# Fitting a nanobody to a putative pre-16S rRNA nuclease

This site on a putative pre-16S rRNA nuclease poses a mixed chemical problem. Its helices and loops carry leucines and isoleucines, interspersed with charged side chains and polar backbone groups. Covering greasy surface is generally favorable, but a polar group that loses its water needs a new partner.

Target sequence: MSRILAIDYGKKRTGVAVTDVLQIIANGLTTVPTHQLLDFILKYVEKEPVERIIVGHPKQMNNQESENMRNIVPFVNQLRKKIPDIPVEFVDERFTSVLAHQAMLDGGLKKKDRQNKALVDEISATIILQSYLESKKYI

Starting nanobody: EVQLVESGGGLVQPGGSLTLSCAASGFDFTFYNMAWYRQAPGKKRELVAFINITGITRFMDSVKGRFTISRDNAKNSVYLQMNSLRAEDTAVYYCAASKFGSEDWSWGQGTLVTVSS

Predicted starting complex, target first:
């Protein structure tokens, strides 16, 4: 058992979250410019044990592809080519940004912190990863 | 400097309840993930409960449904409510703090919980 990496893929910025090696805790890792995301992941998996990469899949209520999926699919194809030993899985992340802002309000974070785009991105990625861990533990 | 002070430990009968408290100081509490770990004699320190900066919680399987964790950012405090206590819950319980995005934990001194008839 090793780390799971989660990606909240955005057009300009991508939030990244990661588990501990026991997959109990989901924590923010960083926010990177999306054009640097592939290099970041390749460097990260060289130094840290990662068994799976989770990519948020922004589905509509009727499962139509979003505009952002046009960018995510080529990225995932490239990632799978570069690191074929690490599975890359899509997960449903509908409303993740709304959930991140609500979670920040529920946690008592101040307005200036809720407006921090990098923090929001990392929390969104953490929510994706937390949801995945809860579904996996059910099994 | 990160300071964590636990309280609320003690002797309790099986099936009983305890509330542990952790008072934090020396850092911006709202940006730290908080956790409770425990260590029984002869065993490794293990995560019991985790609460992130937004209030999302995680628990080890053996305590799910019996323990809850909460944080109060206005009081710089985190709490562990332990219900339906069992003998195997006997351990020193440690409050722990880690800045969001970091894996570096700071630790309190621990508070002993003994579950015995």
């Amino acid at each position: 058992m090793s780390r799971i990496l989660a990606i909240d893929y955005g057009k300009k910025r991508t939030g990244v979250a990661v588990t501990d090696v026991l997959q109990i805790i989901a924590n923010g890792l960083t926010t990177v410019p999306t054009h640097q995301l592939l290099d970041f992941i390749l460097k990260y998996v060289e130094k840290e044990p990662v068994e799976r990469i989770i990519v948020g899949h922004p589905k509509q209520m009727n499962n139509q592809e979003s505009e952002n999926m046009r960018n995510i699919v080529p990225f995932v194809n490239q990632l799978r080519k570069k690191i074929p030993d690490i599975p890359v899985e899509f997960v449903d992340e509908r409303f993740t940004s709304v959930l991140a802002h609500q979670a920040m309000l529920d946690g008592g974070l101040k307005k200036k912190d809720r407006q921090n785009k990098a923090l929001v991105d990392e929390i969104s990625a953490t929510i994706i990863l937390q949801s995945y861990l809860e579904s996996k533990k059910y099994i | 400097e990160v300071q964590l002070v636990e309280s609320g430990g003690g002797l309790v009968q099986p099936g009983g309840s305890l509330t542990l408290s952790c008072a934090a100081s020396g850092f911006d509490f709202t940006f730290y993930n908080m956790a409770w770990y425990r260590q029984a004699p002869g065993k490794k320190r293990e995560l019991v409960a985790f609460i992130n900066i937004t209030g999302i919680t995680r628990f080890m399987d053996s305590v799910k449904g019996r323990f809850t964790i909460s944080r109060d950012n206005a009081k710089n405090s985190v709490y562990l409510q332990m219900n339906s206590l069992r003998a195997e819950d006997t351990a020193v319980y440690y409050c722990a703090a880690s800045k969001f995005g970091s894996e570096d934990w700071s630790w309190g001194q621990g508070t002993l919980v003994t579950v015995s008839s």

Residues are numbered sequentially along each chain, without an antibody numbering scheme. Every mutation is in the nanobody, and each mutant is built from, and compared with, the best design so far. All structures and binding outcomes here are computed predictions, not measurements.

## 1. F100->T

F100->T is predicted to weaken binding sharply. In the starting design, this CDR3 phenylalanine rests against target G28, L119, E122 and I123. With threonine, the model finds no reliable placement for the nanobody. A small, partly polar side chain probably cannot cover the surface that the ring does.

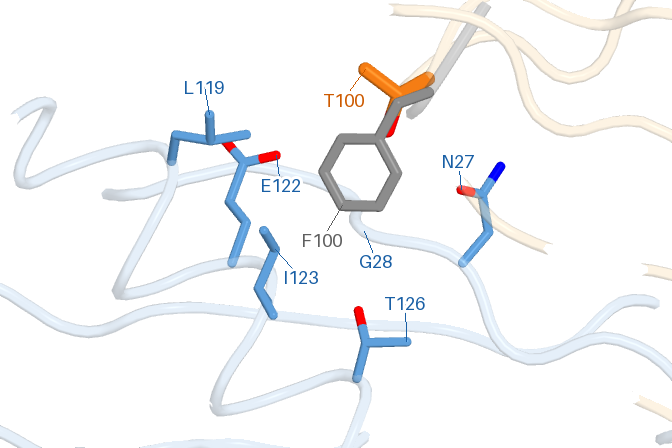
F100->T laid onto the earlier pose near target G28, L119, E122 and I123, with the old side chain gray, the new one orange and target residues blue. In every panel, a dashed line is a polar contact in that particular model; the discussion ignores those that don't recur across predictions.

## 2. I53->A + K99->R

Together, I53->A + K99->R are predicted to weaken binding greatly. Beforehand, binder I53 in CDR2 grazes target G107, L109, L119 and I123, while binder K99 in CDR3 just reaches target N27. The mutant has no convincing bound arrangement, and such light contacts do not reveal which mutation is responsible.

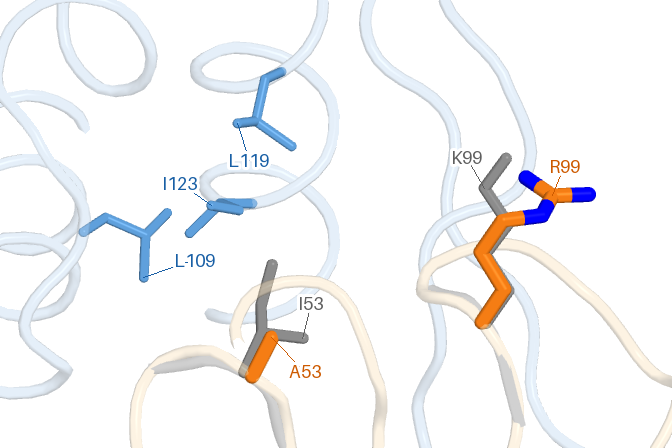
I53->A + K99->R overlaid on the earlier pose, beside target L109, L119 and I123.

## 3. I53->M + S102->D

Predicted binding is much weaker with I53->M + S102->D, and the docking becomes uncertain. Methionine puts a longer, more flexible chain beside the target's hydrophobic residues. Aspartate adds a charge where the backbone of binder S102 hydrogen-bonds to target N27. Either could disturb the fit.

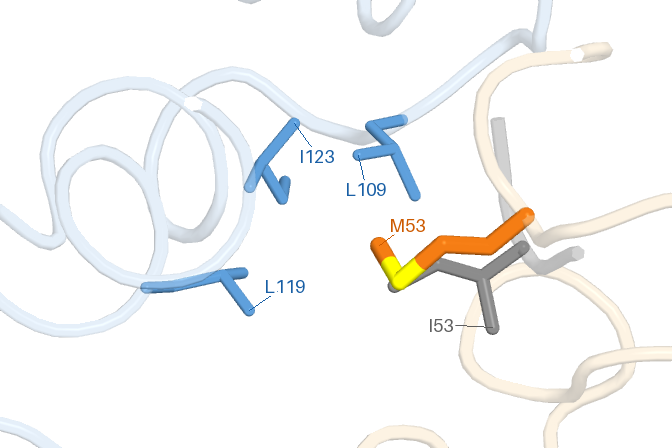
I53->M beside target L109, L119 and I123.

## 4. I56->L

I56->L is predicted to strengthen binding. This CDR2 residue lies against target Q130 both before and after, so its contacts do not explain the gain. Leucine branches farther from the backbone and may settle more comfortably there. This mutant becomes the best design so far.

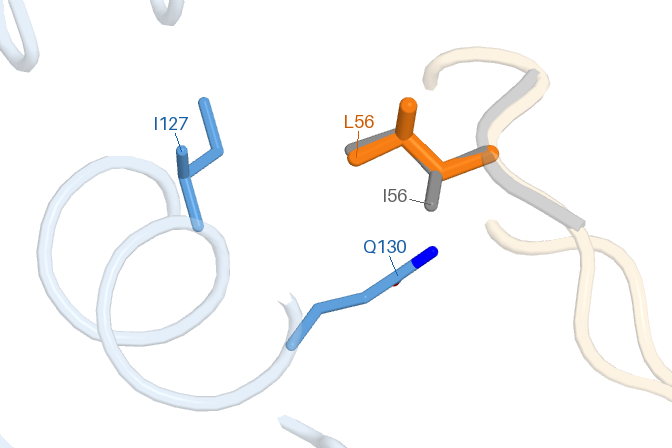
I56->L with target I127 and Q130.

## 5. L56->F + G101->Y

The pair L56->F + G101->Y is predicted to weaken binding severely. One ring replaces the leucine against target Q130, and another replaces a CDR3 glycine whose backbone hydrogen-bonds to target N27. No dependable complex emerges. Crowding is plausible, though it cannot be assigned to either position.

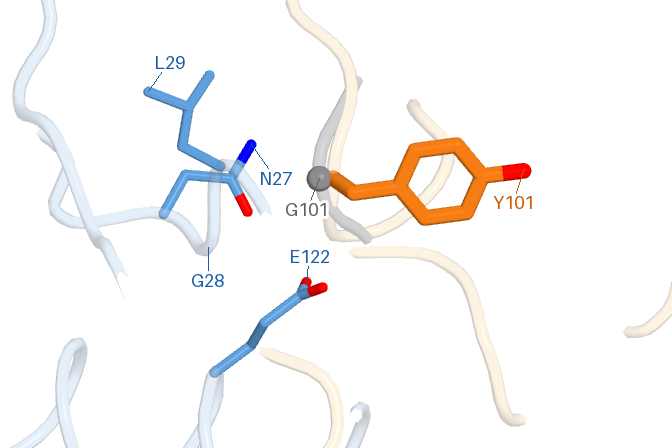
G101->Y placed on the earlier pose, near target N27, G28, L29 and E122.

## 6. G101->D

G101->D is predicted to weaken binding. The glycine's backbone hydrogen bond to target N27 disappears, and the aspartate touches target L29 while sitting close to target E122. Repulsion between the negative charges, along with the lost bond, probably outweighs the new contact.

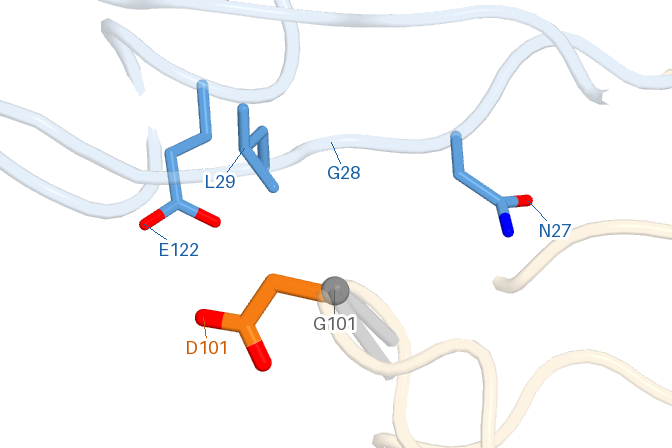
G101->D among target N27, G28, L29 and E122.

## 7. R58->Y + G101->F

For R58->Y + G101->F, the prediction is far weaker binding. Binder R58 in CDR2 ordinarily hydrogen-bonds to the backbone of target I24 and leans on target Q130 and L133. This mutant removes that arginine while adding bulk beside target N27, and either change might explain why its position on the target is unresolved.

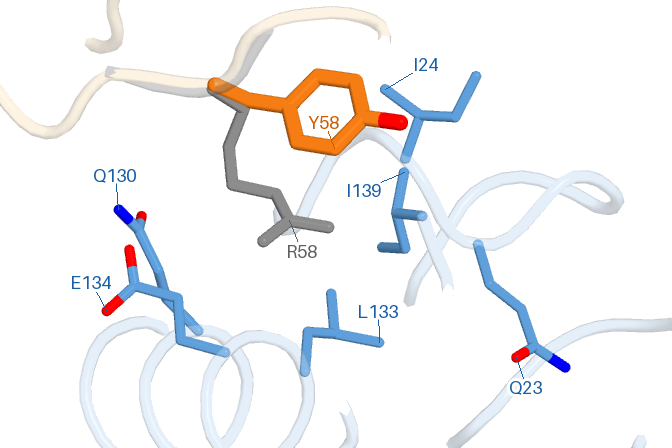
R58->Y superimposed on the earlier pose, with target Q23, I24, Q130 and L133.

## 8. F100->L

F100->L is predicted to weaken binding greatly. Leucine keeps the hydrophobic character facing target L119 and I123, yet, like threonine, it yields no trustworthy complex. Greasiness alone seems insufficient: this patch probably needs the size or flat shape of the ring.

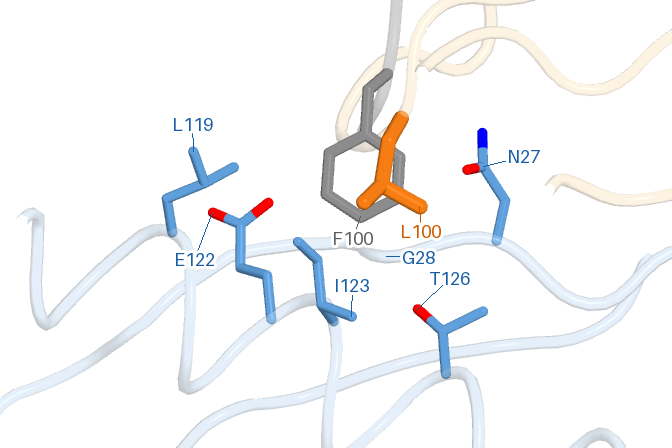
F100->L facing target G28, L119, E122 and I123.

## 9. L56->T

With L56->T, binding is predicted to weaken. Threonine still touches target Q130, but its neighbors lose ground: binder T54 no longer meets target I123, and the backbone of binder T57 loses a hydrogen bond to target Q130. Leucine may help seat this stretch of CDR2 better than threonine or isoleucine, both branched next to the backbone.

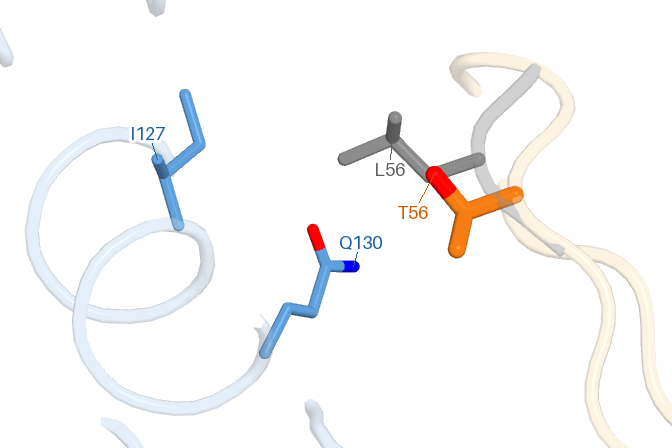
L56->T next to target I127 and Q130.

## 10. F59->Y + F100->V

F59->Y + F100->V is predicted to weaken binding sharply, leaving no well-defined complex. Binder F59 has no lasting contact with the target, whereas binder F100 covers the patch around target L119 and I123. The earlier single mutants make loss of that ring the likelier cause, although the tyrosine is not tested alone.

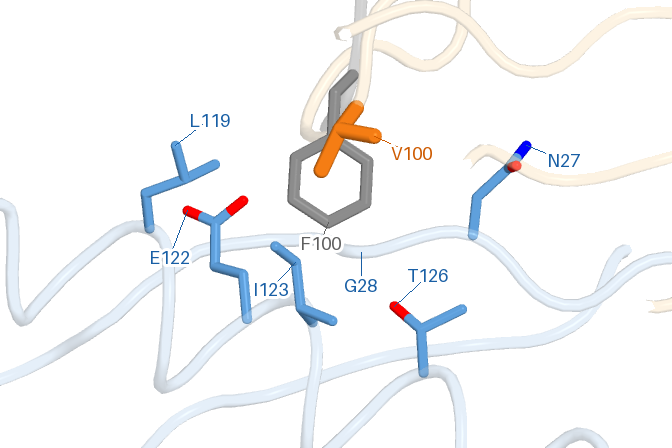
F100->V with target G28, L119, E122 and I123.

## 11. F100->M + G101->V

A large drop in predicted binding follows F100->M + G101->V. The ring against target I123 becomes a flexible chain, and the glycine bonded to target N27 gains a branched side chain. The model cannot place this mutant with confidence. Both positions are sensitive individually, so both may contribute.

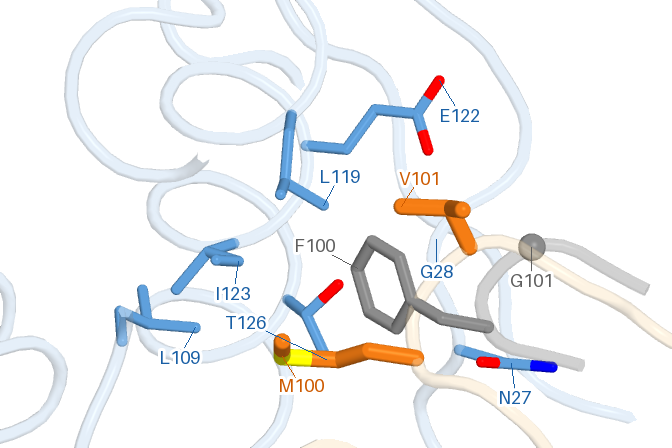
F100->M + G101->V near target N27, G28, L119, E122 and I123.

## 12. R58->L

On its own, R58->L is predicted to weaken binding severely. Leucine lacks arginine's reach, and its side chain cannot donate a hydrogen bond to the backbone of target I24. No reliable docking remains, which suggests that arginine's span from that target loop to helical Q130 and L133 matters.

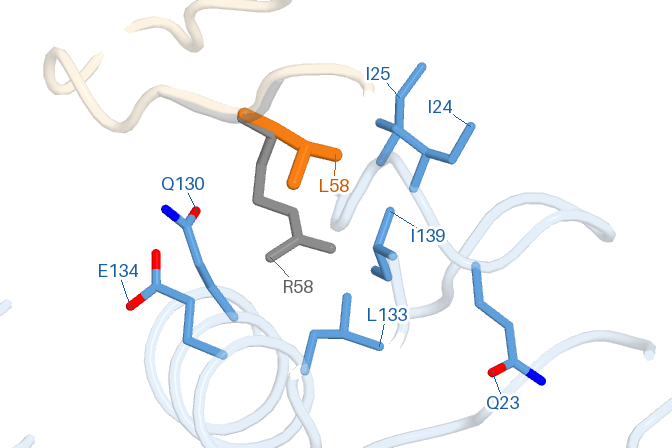
R58->L set on the earlier pose, beside target Q23, I24, Q130 and L133.

## 13. K99->A

K99->A is predicted to leave binding essentially unchanged. Neither lysine nor alanine makes a persistent target contact here. This hints that I53->A drives the loss in mutant 2, though arginine at binder position 99 could cause trouble of its own. The best design so far keeps K99.

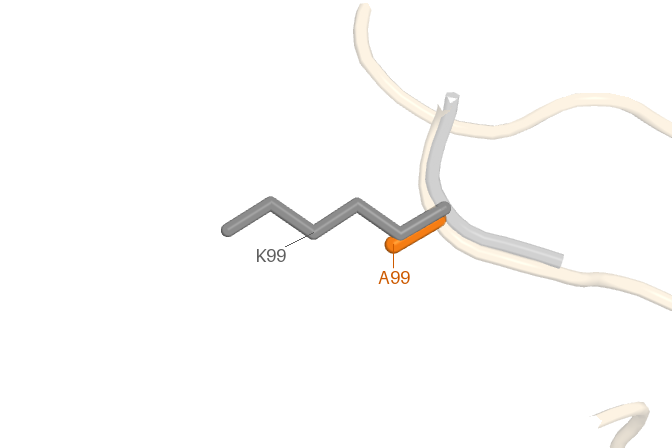
K99->A, with no target residue near enough to draw.

## 14. T54->I

T54->I is predicted to strengthen binding greatly. In CDR2, threonine touches target A103, M104 and I123; isoleucine keeps A103 and I123 and trades M104 for I127. Binder F31 also picks up target L109. Replacing a hydroxyl with hydrocarbon probably suits these nonpolar surroundings. The mutation is carried forward alongside I56->L.

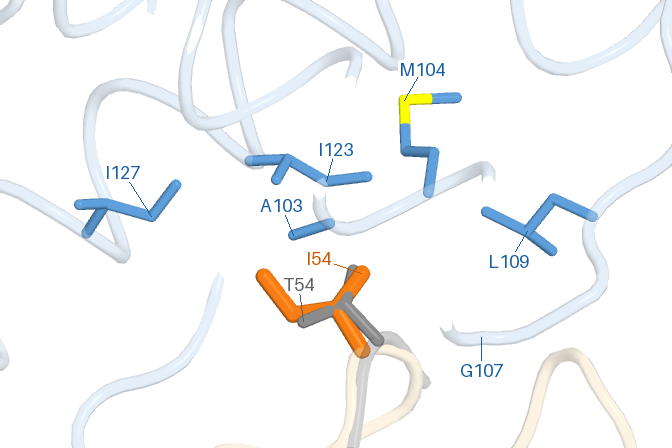
T54->I among target A103, M104, I123 and I127.

## 15. F31->Y + F50->G

The combination F31->Y + F50->G is predicted to strengthen binding. In CDR1, tyrosine preserves the ring's contacts with target L109 and D113 and adds hydrogen bonds to D113 and the backbone of target K110. In CDR2, glycine gives up phenylalanine's packing against target I25 and only brushes I24 and I25.

The wider interface shifts too. Binder N33 reaches target I25, binder N52 hydrogen-bonds to the backbone of target A26, and binder L56 meets target E134. Binder L47, I54 and T57 lose their respective contacts with target I25, I123 and Q130. The new hydroxyl, the freed space or both could explain the gain. Both mutations are kept.

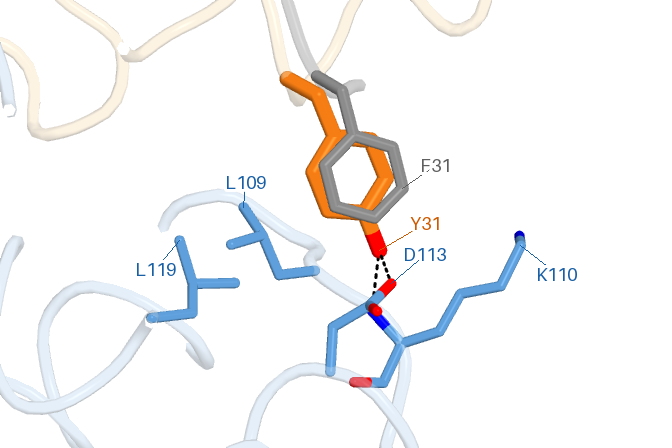
F31->Y beside target L109, K110 and D113.

## 16. N33->E + E103->R

N33->E + E103->R is predicted to weaken binding greatly, with no credible bound structure. Binder N33, which touches target I25 and hydrogen-bonds to N27, becomes longer and charged. Binder E103 forms a salt bridge with target R3, so reversing its charge could turn attraction into repulsion. The effects cannot be separated, and neither mutation is kept.

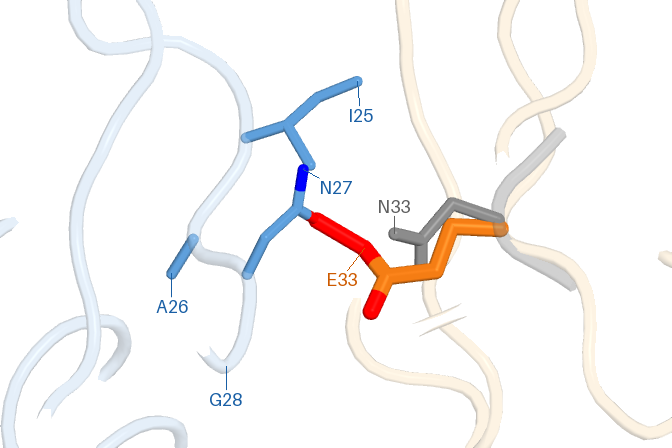
N33->E near target I25, A26, N27 and G28.

## What this target wants from a binder

The best design overall is mutant 15, carrying F31->Y + F50->G + T54->I + I56->L. It has a confidently modeled interface and is predicted to bind far more strongly than the start.

Final sequence: EVQLVESGGGLVQPGGSLTLSCAASGFDFTYYNMAWYRQAPGKKRELVAGINIIGLTRFMDSVKGRFTISRDNAKNSVYLQMNSLRAEDTAVYYCAASKFGSEDWSWGQGTLVTVSS

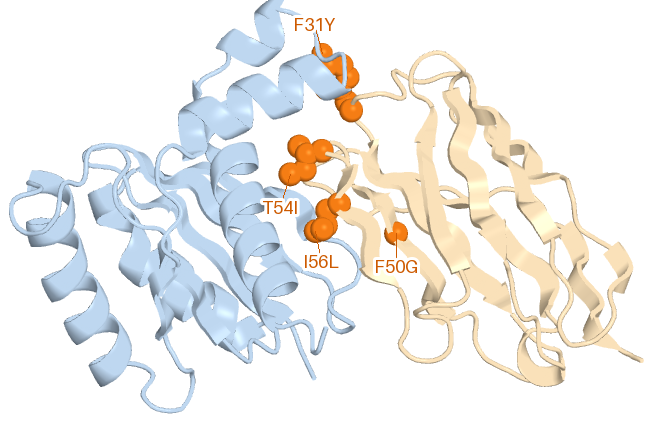
The whole final complex, with the target pale blue, the binder pale orange and side chains that differ from the start as orange spheres.

On the target's helices, the predictions favor hydrophobic side chains of particular shapes: binder F100 against target L119 and I123, binder I54 against target A103 and I127, and binder L56 beside target Q130.

Around these, they favor well-matched polar partners. Binder R58 bonds to the target's loop backbone, at Q23 in the final model. Binder N33 and the backbones of G101 and S102 engage target N27, while binder E103 pairs with target R3. A tyrosine at binder position 31 bonds to target K110 and D113, and is favored at least when accompanied by glycine at 50.

The predictions argue against smaller, nonaromatic residues at binder position 100, leucine at 58, threonine at 56, and a negative charge at 101 near target E122. Bulk at 101 and charge reversal at 103 also look risky, though that evidence comes only from double mutants.